Fitting a helical minibinder to a pyridoxamine 5'-phosphate oxidase family protein

How can a pair of helices grip a surface of strands and loops that is rich in hydroxyls, amides and positive charges? Such groups are comfortable in water, so a binder that covers them must make up for the water it displaces. This is the problem posed by our target, a pyridoxamine 5'-phosphate oxidase family protein from Bacillota.

The target sequence, possibly one domain of the protein: MIDLTNFKAFDFNEGLPYVSITNNGLTFNKSVIMKMSYPAYVRLLINESDKQMAIQVCDEKDERSVQFFREKANGVLSVRLNSKDLISTIERICEWDLKKASYRVNGILVPEASLMLFNFSDAVTMA

The starting binder, 63 residues long: HKITYDDMLLKLYDEAQERYDKMGLGDAENYEDIMDKIFDKLYEEHRDLMERLEAEAEAEENQ

Modelled complex:
């Protein structure tokens, strides 16, 4: 008899996780939320030299925490982070002009760190 | 090219920000709460469309 205690059912309906980066903010799709198990708080990490961003699950009491998933009345699974400082930082790091183009970056789940990684070098321009 | 569910969500977030900016509140302490209410109203105004786009997205993921 096989022990299934540590198995998790694969969810074929979650789709690929990604963040959409526009002049108005960062929008994380439902797959990011679901794959990170609906984190109420995250810290946002920037690696400028490798052109990476990450969100990592953290406690509300963490000094750098940002509220992430909030239950919406409409049931929508989406998170928008709107920070002009963050947008300007990303523009500088990536040499993007977000007034002229928007970008989508797929996420990579790092479960051992409770973290989702976004490599800006993998960005695709949104239509 | 048809608009996707996620693309329409971006448009609703953008419109919510536009409505907030027209309120003249600047960097209000309760910005997130106000934005949530505006977004919820916008989503409800487009509910039939959003439900159709969501169903289309789920059908495509299952193909």

All structures and outcomes here are computed, and none has been tested by experiment. Each step makes replacements in the best binder so far, called the parent.

We begin with p.Asp6Glu, in helix 1. One would expect this variant to bind more tightly than the parent. Asp6 rests against target Tyr18 and hydrogen-bonds to it. Glutamate does the same and, presumably through its longer reach, adds a hydrogen bond to target Ser20 and a salt bridge to target Arg104. Binder Asp7 gives up its own bridge to that arginine, and binder Gln17 its bond to target Asn82. The variant becomes the parent.

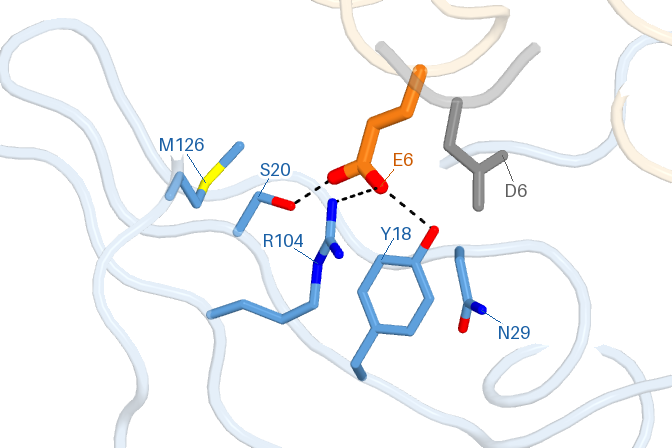
The p.Asp6Glu replacement near target Tyr18, Ser20 and Arg104, with the old side chain gray, the new one orange and target residues blue. Here and below, any dashes link polar atoms that lie close in one sampled model; the text goes by what most predictions agree on, which may be fewer bonds.

Should p.Phe39Ala and p.Glu51Ala be made in helix 2, predicted recognition deteriorates sharply. Binder Phe39 lies against target Lys72, whereas Glu51 has no lasting partner. The variant cannot be placed reliably and is dropped. Losing the ring is the likelier cause, though the pairing leaves this unproven.

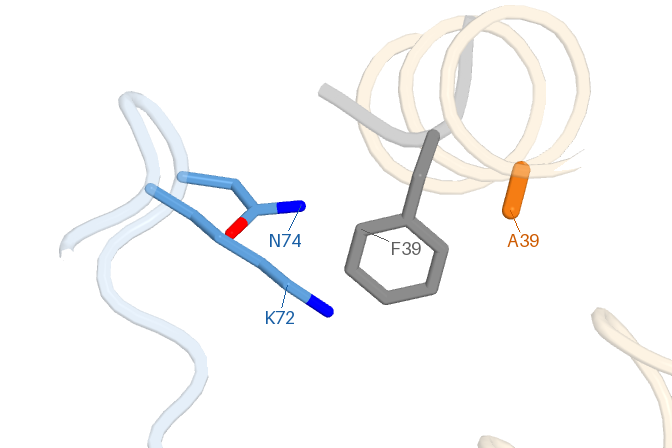
The p.Phe39Ala replacement beside target Lys72 and Asn74.

Owing to p.Glu6Asp and p.Arg47Glu, the modelled complex weakens, and the parent stays. Shortening residue 6 forfeits the links to target Ser20 and Arg104, in agreement with the first step. Binder residue 47, in helix 2, also loses a faint contact with target Asn74 and may contribute.

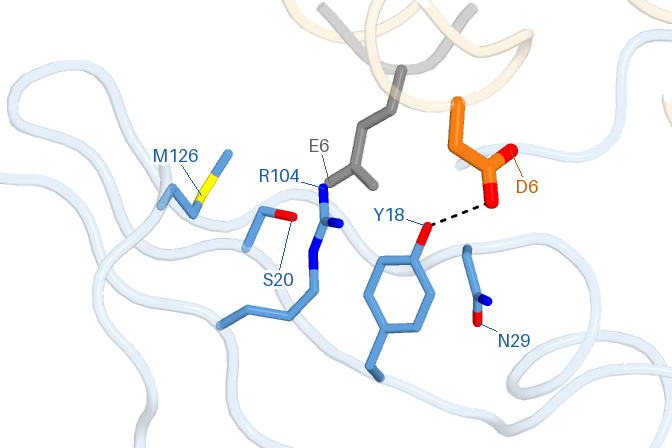
The p.Glu6Asp replacement with target Tyr18, Ser20 and Arg104.

Next come p.Leu10Val in helix 1 and p.Glu54Lys in helix 2, from which one would expect tighter binding. Leu10 lies against target Ser20 and Thr27; the smaller valine keeps only Thr27. Lys54 grazes target Gly75, where glutamate had no steady partner. Binder Asp14 shifts its hydrogen bond from target Asn24 to Thr22, and binder Tyr13 gains one to target Lys72, suggesting that the helix settles differently. Both replacements are carried forward, and neither can be credited alone.

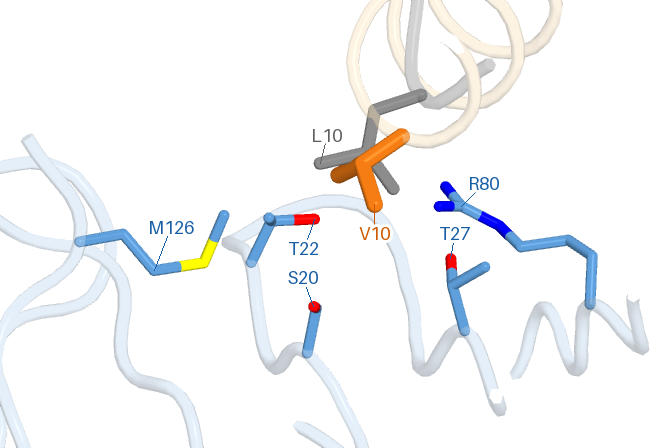
The p.Leu10Val replacement near target Ser20, Thr22 and Thr27.

Should p.Leu9Phe and p.Asp40His be made, recognition is predicted to deteriorate badly. In the parent, Leu9 of helix 1 meets target Val76, and Asp40 of helix 2 hydrogen-bonds to target Asn74. The variant has no trustworthy bound arrangement and is discarded. A misfitting ring, a lost bond or both could be responsible.

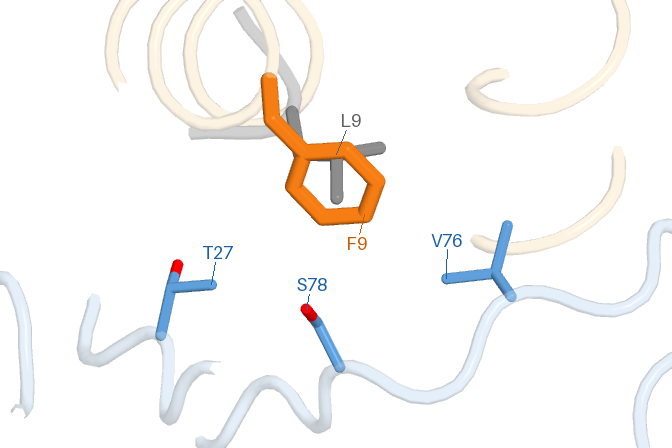
The p.Leu9Phe replacement with target Thr27, Val76 and Ser78.

Owing to p.Asp14His, in helix 1, the computed complex weakens greatly. Asp14 nestles against target Thr22 and Asn24, hydrogen-bonds to the former and pairs with target Arg80. Histidine is bulkier and lacks the negative charge, which probably explains why no convincing placement emerges. Aspartate stays.

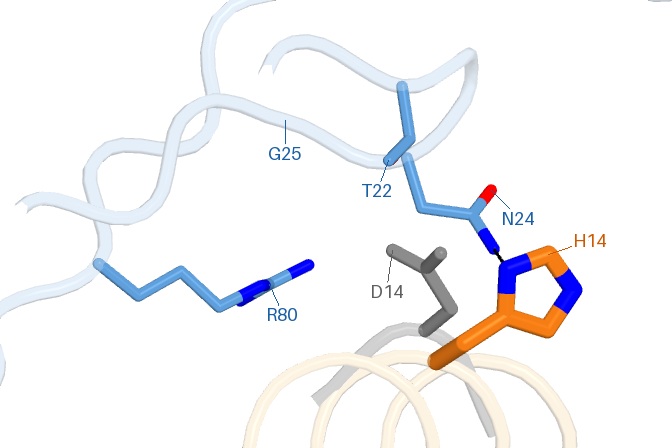
The p.Asp14His replacement among target Thr22, Asn24 and Arg80.

One would expect the p.Tyr5Trp variant to bind more weakly than the parent. Tyr5, early in helix 1, only brushes target Val76, while tryptophan sits against it. Binder Glu18 and Glu32 also gain polar contacts. These additions do not explain the decline, and the variant is set aside.

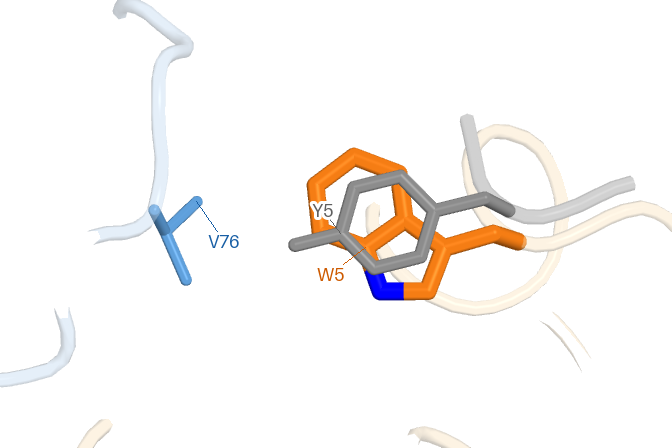
The p.Tyr5Trp replacement beside target Val76.

Should p.Tyr13Gln be made in helix 1, predicted recognition falls steeply. Tyrosine covers target Thr27 and Arg80 and hydrogen-bonds to target Lys72 and Ser78. Glutamine retains only the packing against Arg80. It apparently cannot substitute for a broad ring with a polar tip, despite new polar contacts elsewhere, so Tyr13 remains.

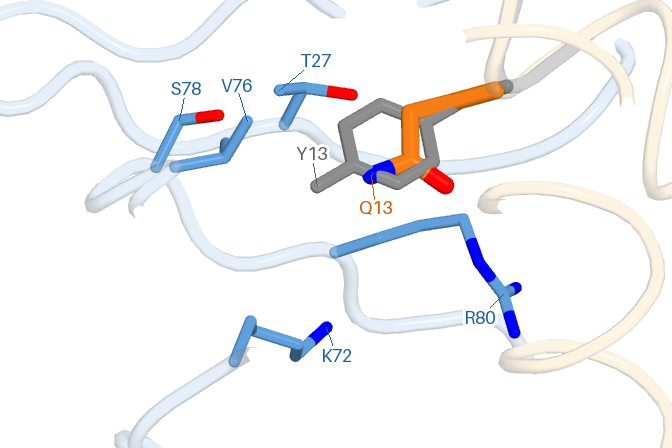
The p.Tyr13Gln replacement with target Thr27, Lys72, Ser78 and Arg80.

With p.Leu9Met, the modelled complex weakens severely, and the parent stands. Both side chains meet target Val76, and binder Phe39 now does too, so the contacts offer no clear reason. Taken with the earlier phenylalanine variant, this suggests that leucine's branched shape matters beyond its hydrophobicity.

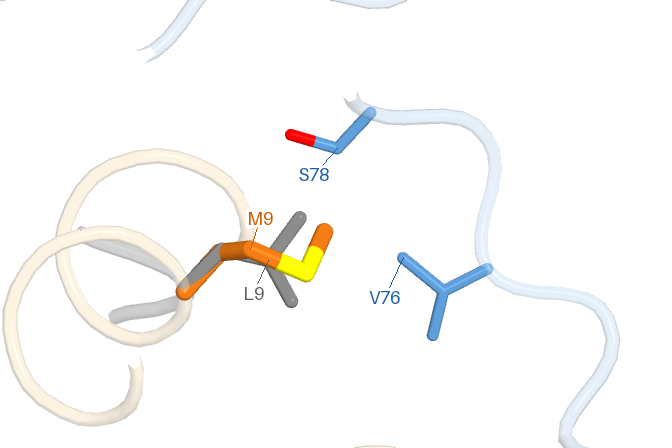
The p.Leu9Met replacement near target Val76 and Ser78.

One would expect the p.Asn62Ala variant to bind about as tightly as the parent. Asn62, at the end of helix 2, only skims target Asn13, and losing so marginal a contact seems to cost little. The replacement is not kept.

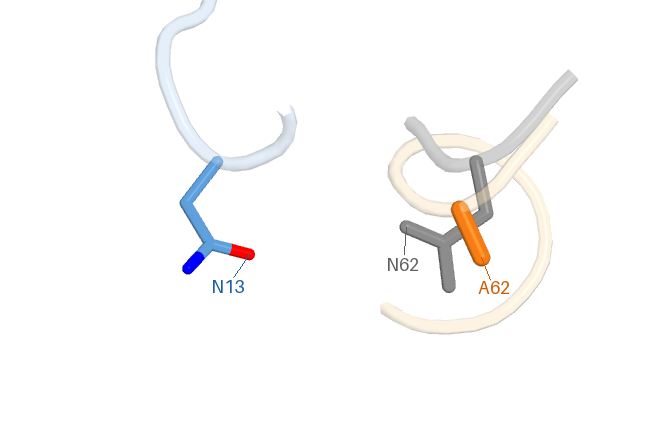
The p.Asn62Ala replacement beside target Asn13.

Should p.Tyr31Phe and p.Asp40Glu be made in helix 2, predicted recognition continues essentially unaltered. Either ring lies against target Asn82, so that contact needs no hydroxyl. Glu40 loses aspartate's hydrogen bond to target Asn74, while binder Glu32 gains a salt bridge to target Arg70. Gains and losses may cancel, and the parent is retained.

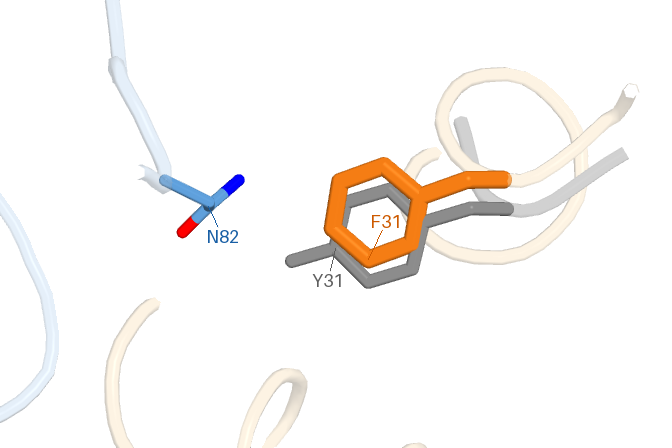
The p.Tyr31Phe replacement beside target Asn82.

Owing to p.Asp36Gln, in helix 2, the computed complex weakens greatly. Aspartate forms a salt bridge with target Arg70, whereas neutral glutamine leans on target Lys72. Binder Asp33 picks up the arginine, but the exchange appears to be a poor one, and the variant is dropped.

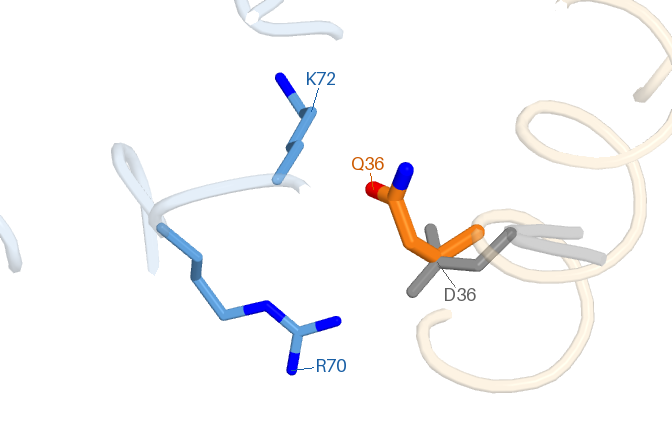
The p.Asp36Gln replacement with target Arg70 and Lys72.

With p.Gln17Ala in helix 1 and p.Met35Gln in helix 2, one would expect much the same affinity. Alanine gives up glutamine's packing against target Asn24. Gln35 meets and hydrogen-bonds to target Asn82, which methionine hardly reaches. The effects may offset each other or both be small. Neither replacement is adopted.

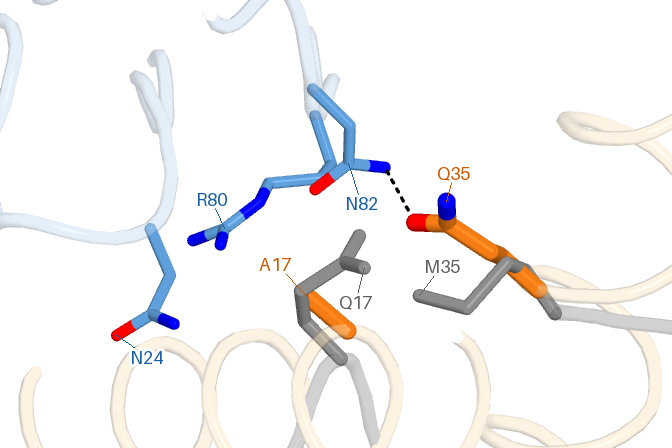
The p.Gln17Ala and p.Met35Gln replacements near target Asn24, Arg80 and Asn82.

Should p.Glu6Leu be made, predicted recognition deteriorates drastically. In the current parent, Glu6 shows only packing against target Tyr18, yet leucine leaves the binder with no dependable placement. That contact alone does not explain the loss, though these polar surroundings may favor an acid. Glutamate stays.

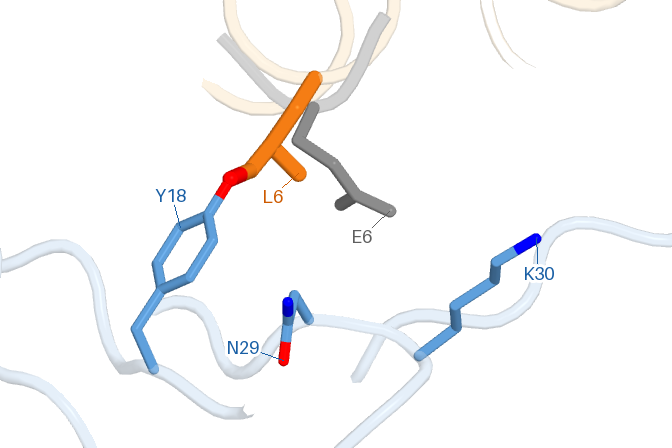
The p.Glu6Leu replacement with target Tyr18, Asn29 and Lys30.

After p.Lys41Glu, the modelled complex holds much as before. Neither side chain at this helix 2 position steadily engages the target, which probably explains why reversing the charge is tolerated. The parent is unchanged.

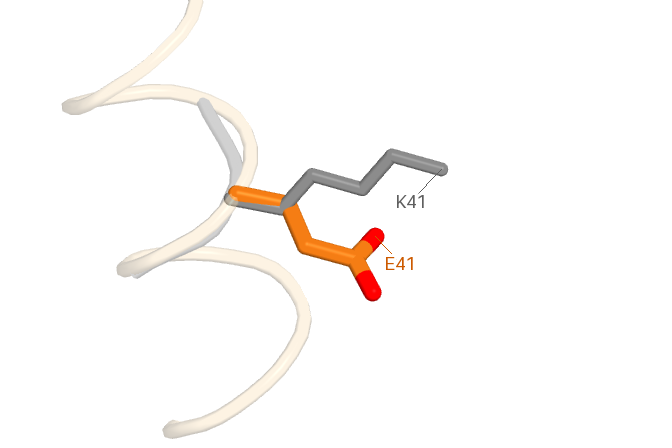
The p.Lys41Glu replacement, with no target residue near enough to draw.

One would expect the variant carrying p.Tyr5Phe and p.Glu6Arg to bind far more weakly. The parent's residues touch target Val76 lightly and rest on target Tyr18, respectively; the variant finds no reliable position and is rejected. Placing a positive charge near target Lys30 and Arg104 is a plausible cause, although the lost hydroxyl could also matter.

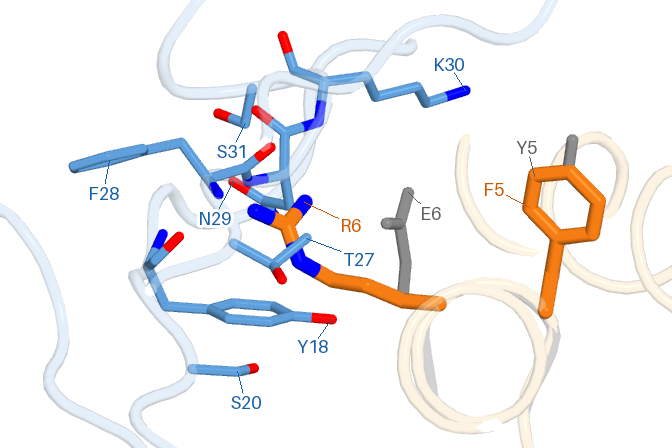
The p.Glu6Arg and p.Tyr5Phe replacements laid onto the parent's pose, near target Tyr18, Ser20, Asn29 and Lys30.

Should p.Glu32Leu be made in helix 2, recognition is expected to deteriorate. Glutamate sits at the fringe of target Arg70, while leucine settles against target Gln67. Binder Tyr13 also trades its bond to the target Ser78 side chain for one to the backbone. Losing an acid near arginine may outweigh the new packing, and Glu32 is kept.

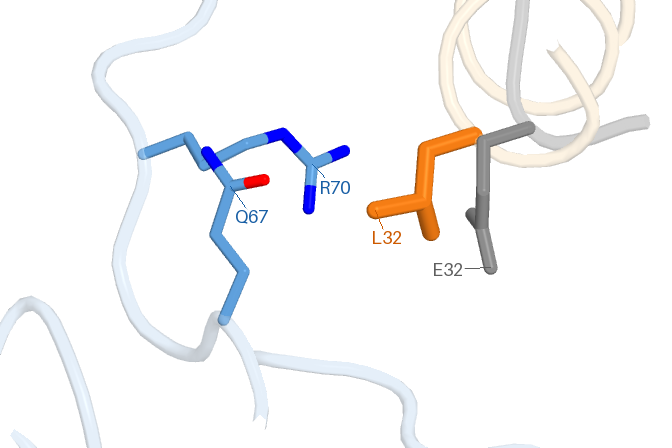
The p.Glu32Leu replacement with target Gln67 and Arg70.

Owing to p.Met35Asn and p.Asp36Tyr, the predicted complex strengthens. Tyrosine surrenders the salt bridge to target Arg70 but spreads across target Arg70, Lys72 and Arg80, hydrogen-bonding to the Arg80 backbone. Asn35 sits against target Asn82, which methionine only grazes, and binder Glu32 now bonds to that asparagine as well. A ring lying on long basic side chains may repay the lost charge as glutamine could not, although the replacements are not tested separately. This variant becomes the parent.

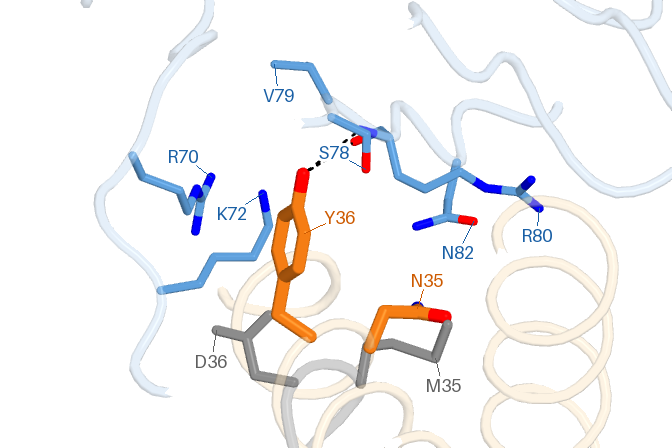
The p.Asp36Tyr and p.Met35Asn replacements among target Arg70, Lys72, Arg80 and Asn82.

One would expect the p.Asp27Glu variant to bind about as tightly as this parent. Asp27, in the loop between the helices, has no steady target partner. Glutamate approaches the like charge of target Asp85 with no evident penalty, and it is not adopted.

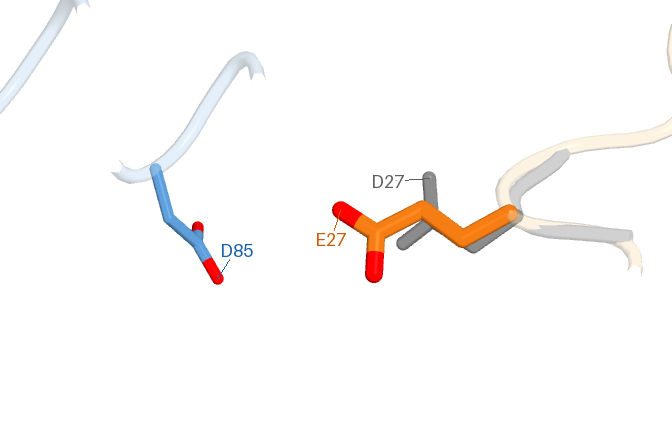
The p.Asp27Glu replacement near target Asp85.

The best design overall carries p.Asp6Glu, p.Leu10Val, p.Met35Asn, p.Asp36Tyr and p.Glu54Lys. Its interface is modelled with confidence, and it is predicted to bind far better than the starting binder.

Its sequence: HKITYEDMLVKLYDEAQERYDKMGLGDAENYEDINYKIFDKLYEEHRDLMERLKAEAEAEENQ

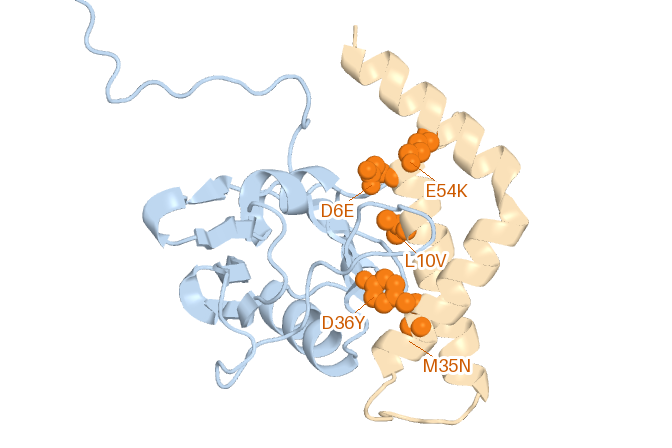
The whole final complex, with the target pale blue, the binder pale orange and side chains that differ from the start as orange spheres.

For this target, the predictions favor acids and tyrosines facing the basic and polar surface, with closely fitted hydrophobic groups around target Val76. On binder helix 1, that means Leu9 against target Val76, Tyr13 across target Thr27, Ser78 and Arg80, and Asp14 among target Thr22, Asn24 and Arg80. Glutamate is the best residue tried at position 6, although its contacts vary and binder Asp7 holds target Arg104 in the final model. Val10, on target Thr27, is favored together with binder Lys54.

On helix 2, the predictions favor Glu32 and Asn35 at target Asn82, alongside Tyr36 on the target's basic side chains. Binder Phe39, Asp40 and Tyr43 cover the target loop bearing Asn74 and Val76, though none is tested alone. Binder positions 27, 41 and 62 tolerate the replacements tried. The models argue against leucine or, probably, arginine at position 6, reshaping Leu9, histidine at 14, leucine at 32, glutamine at 36, and removing the ring of Tyr13 or, probably, Phe39. Tryptophan at position 5 is also disfavored, a reminder that added contact need not improve predicted binding.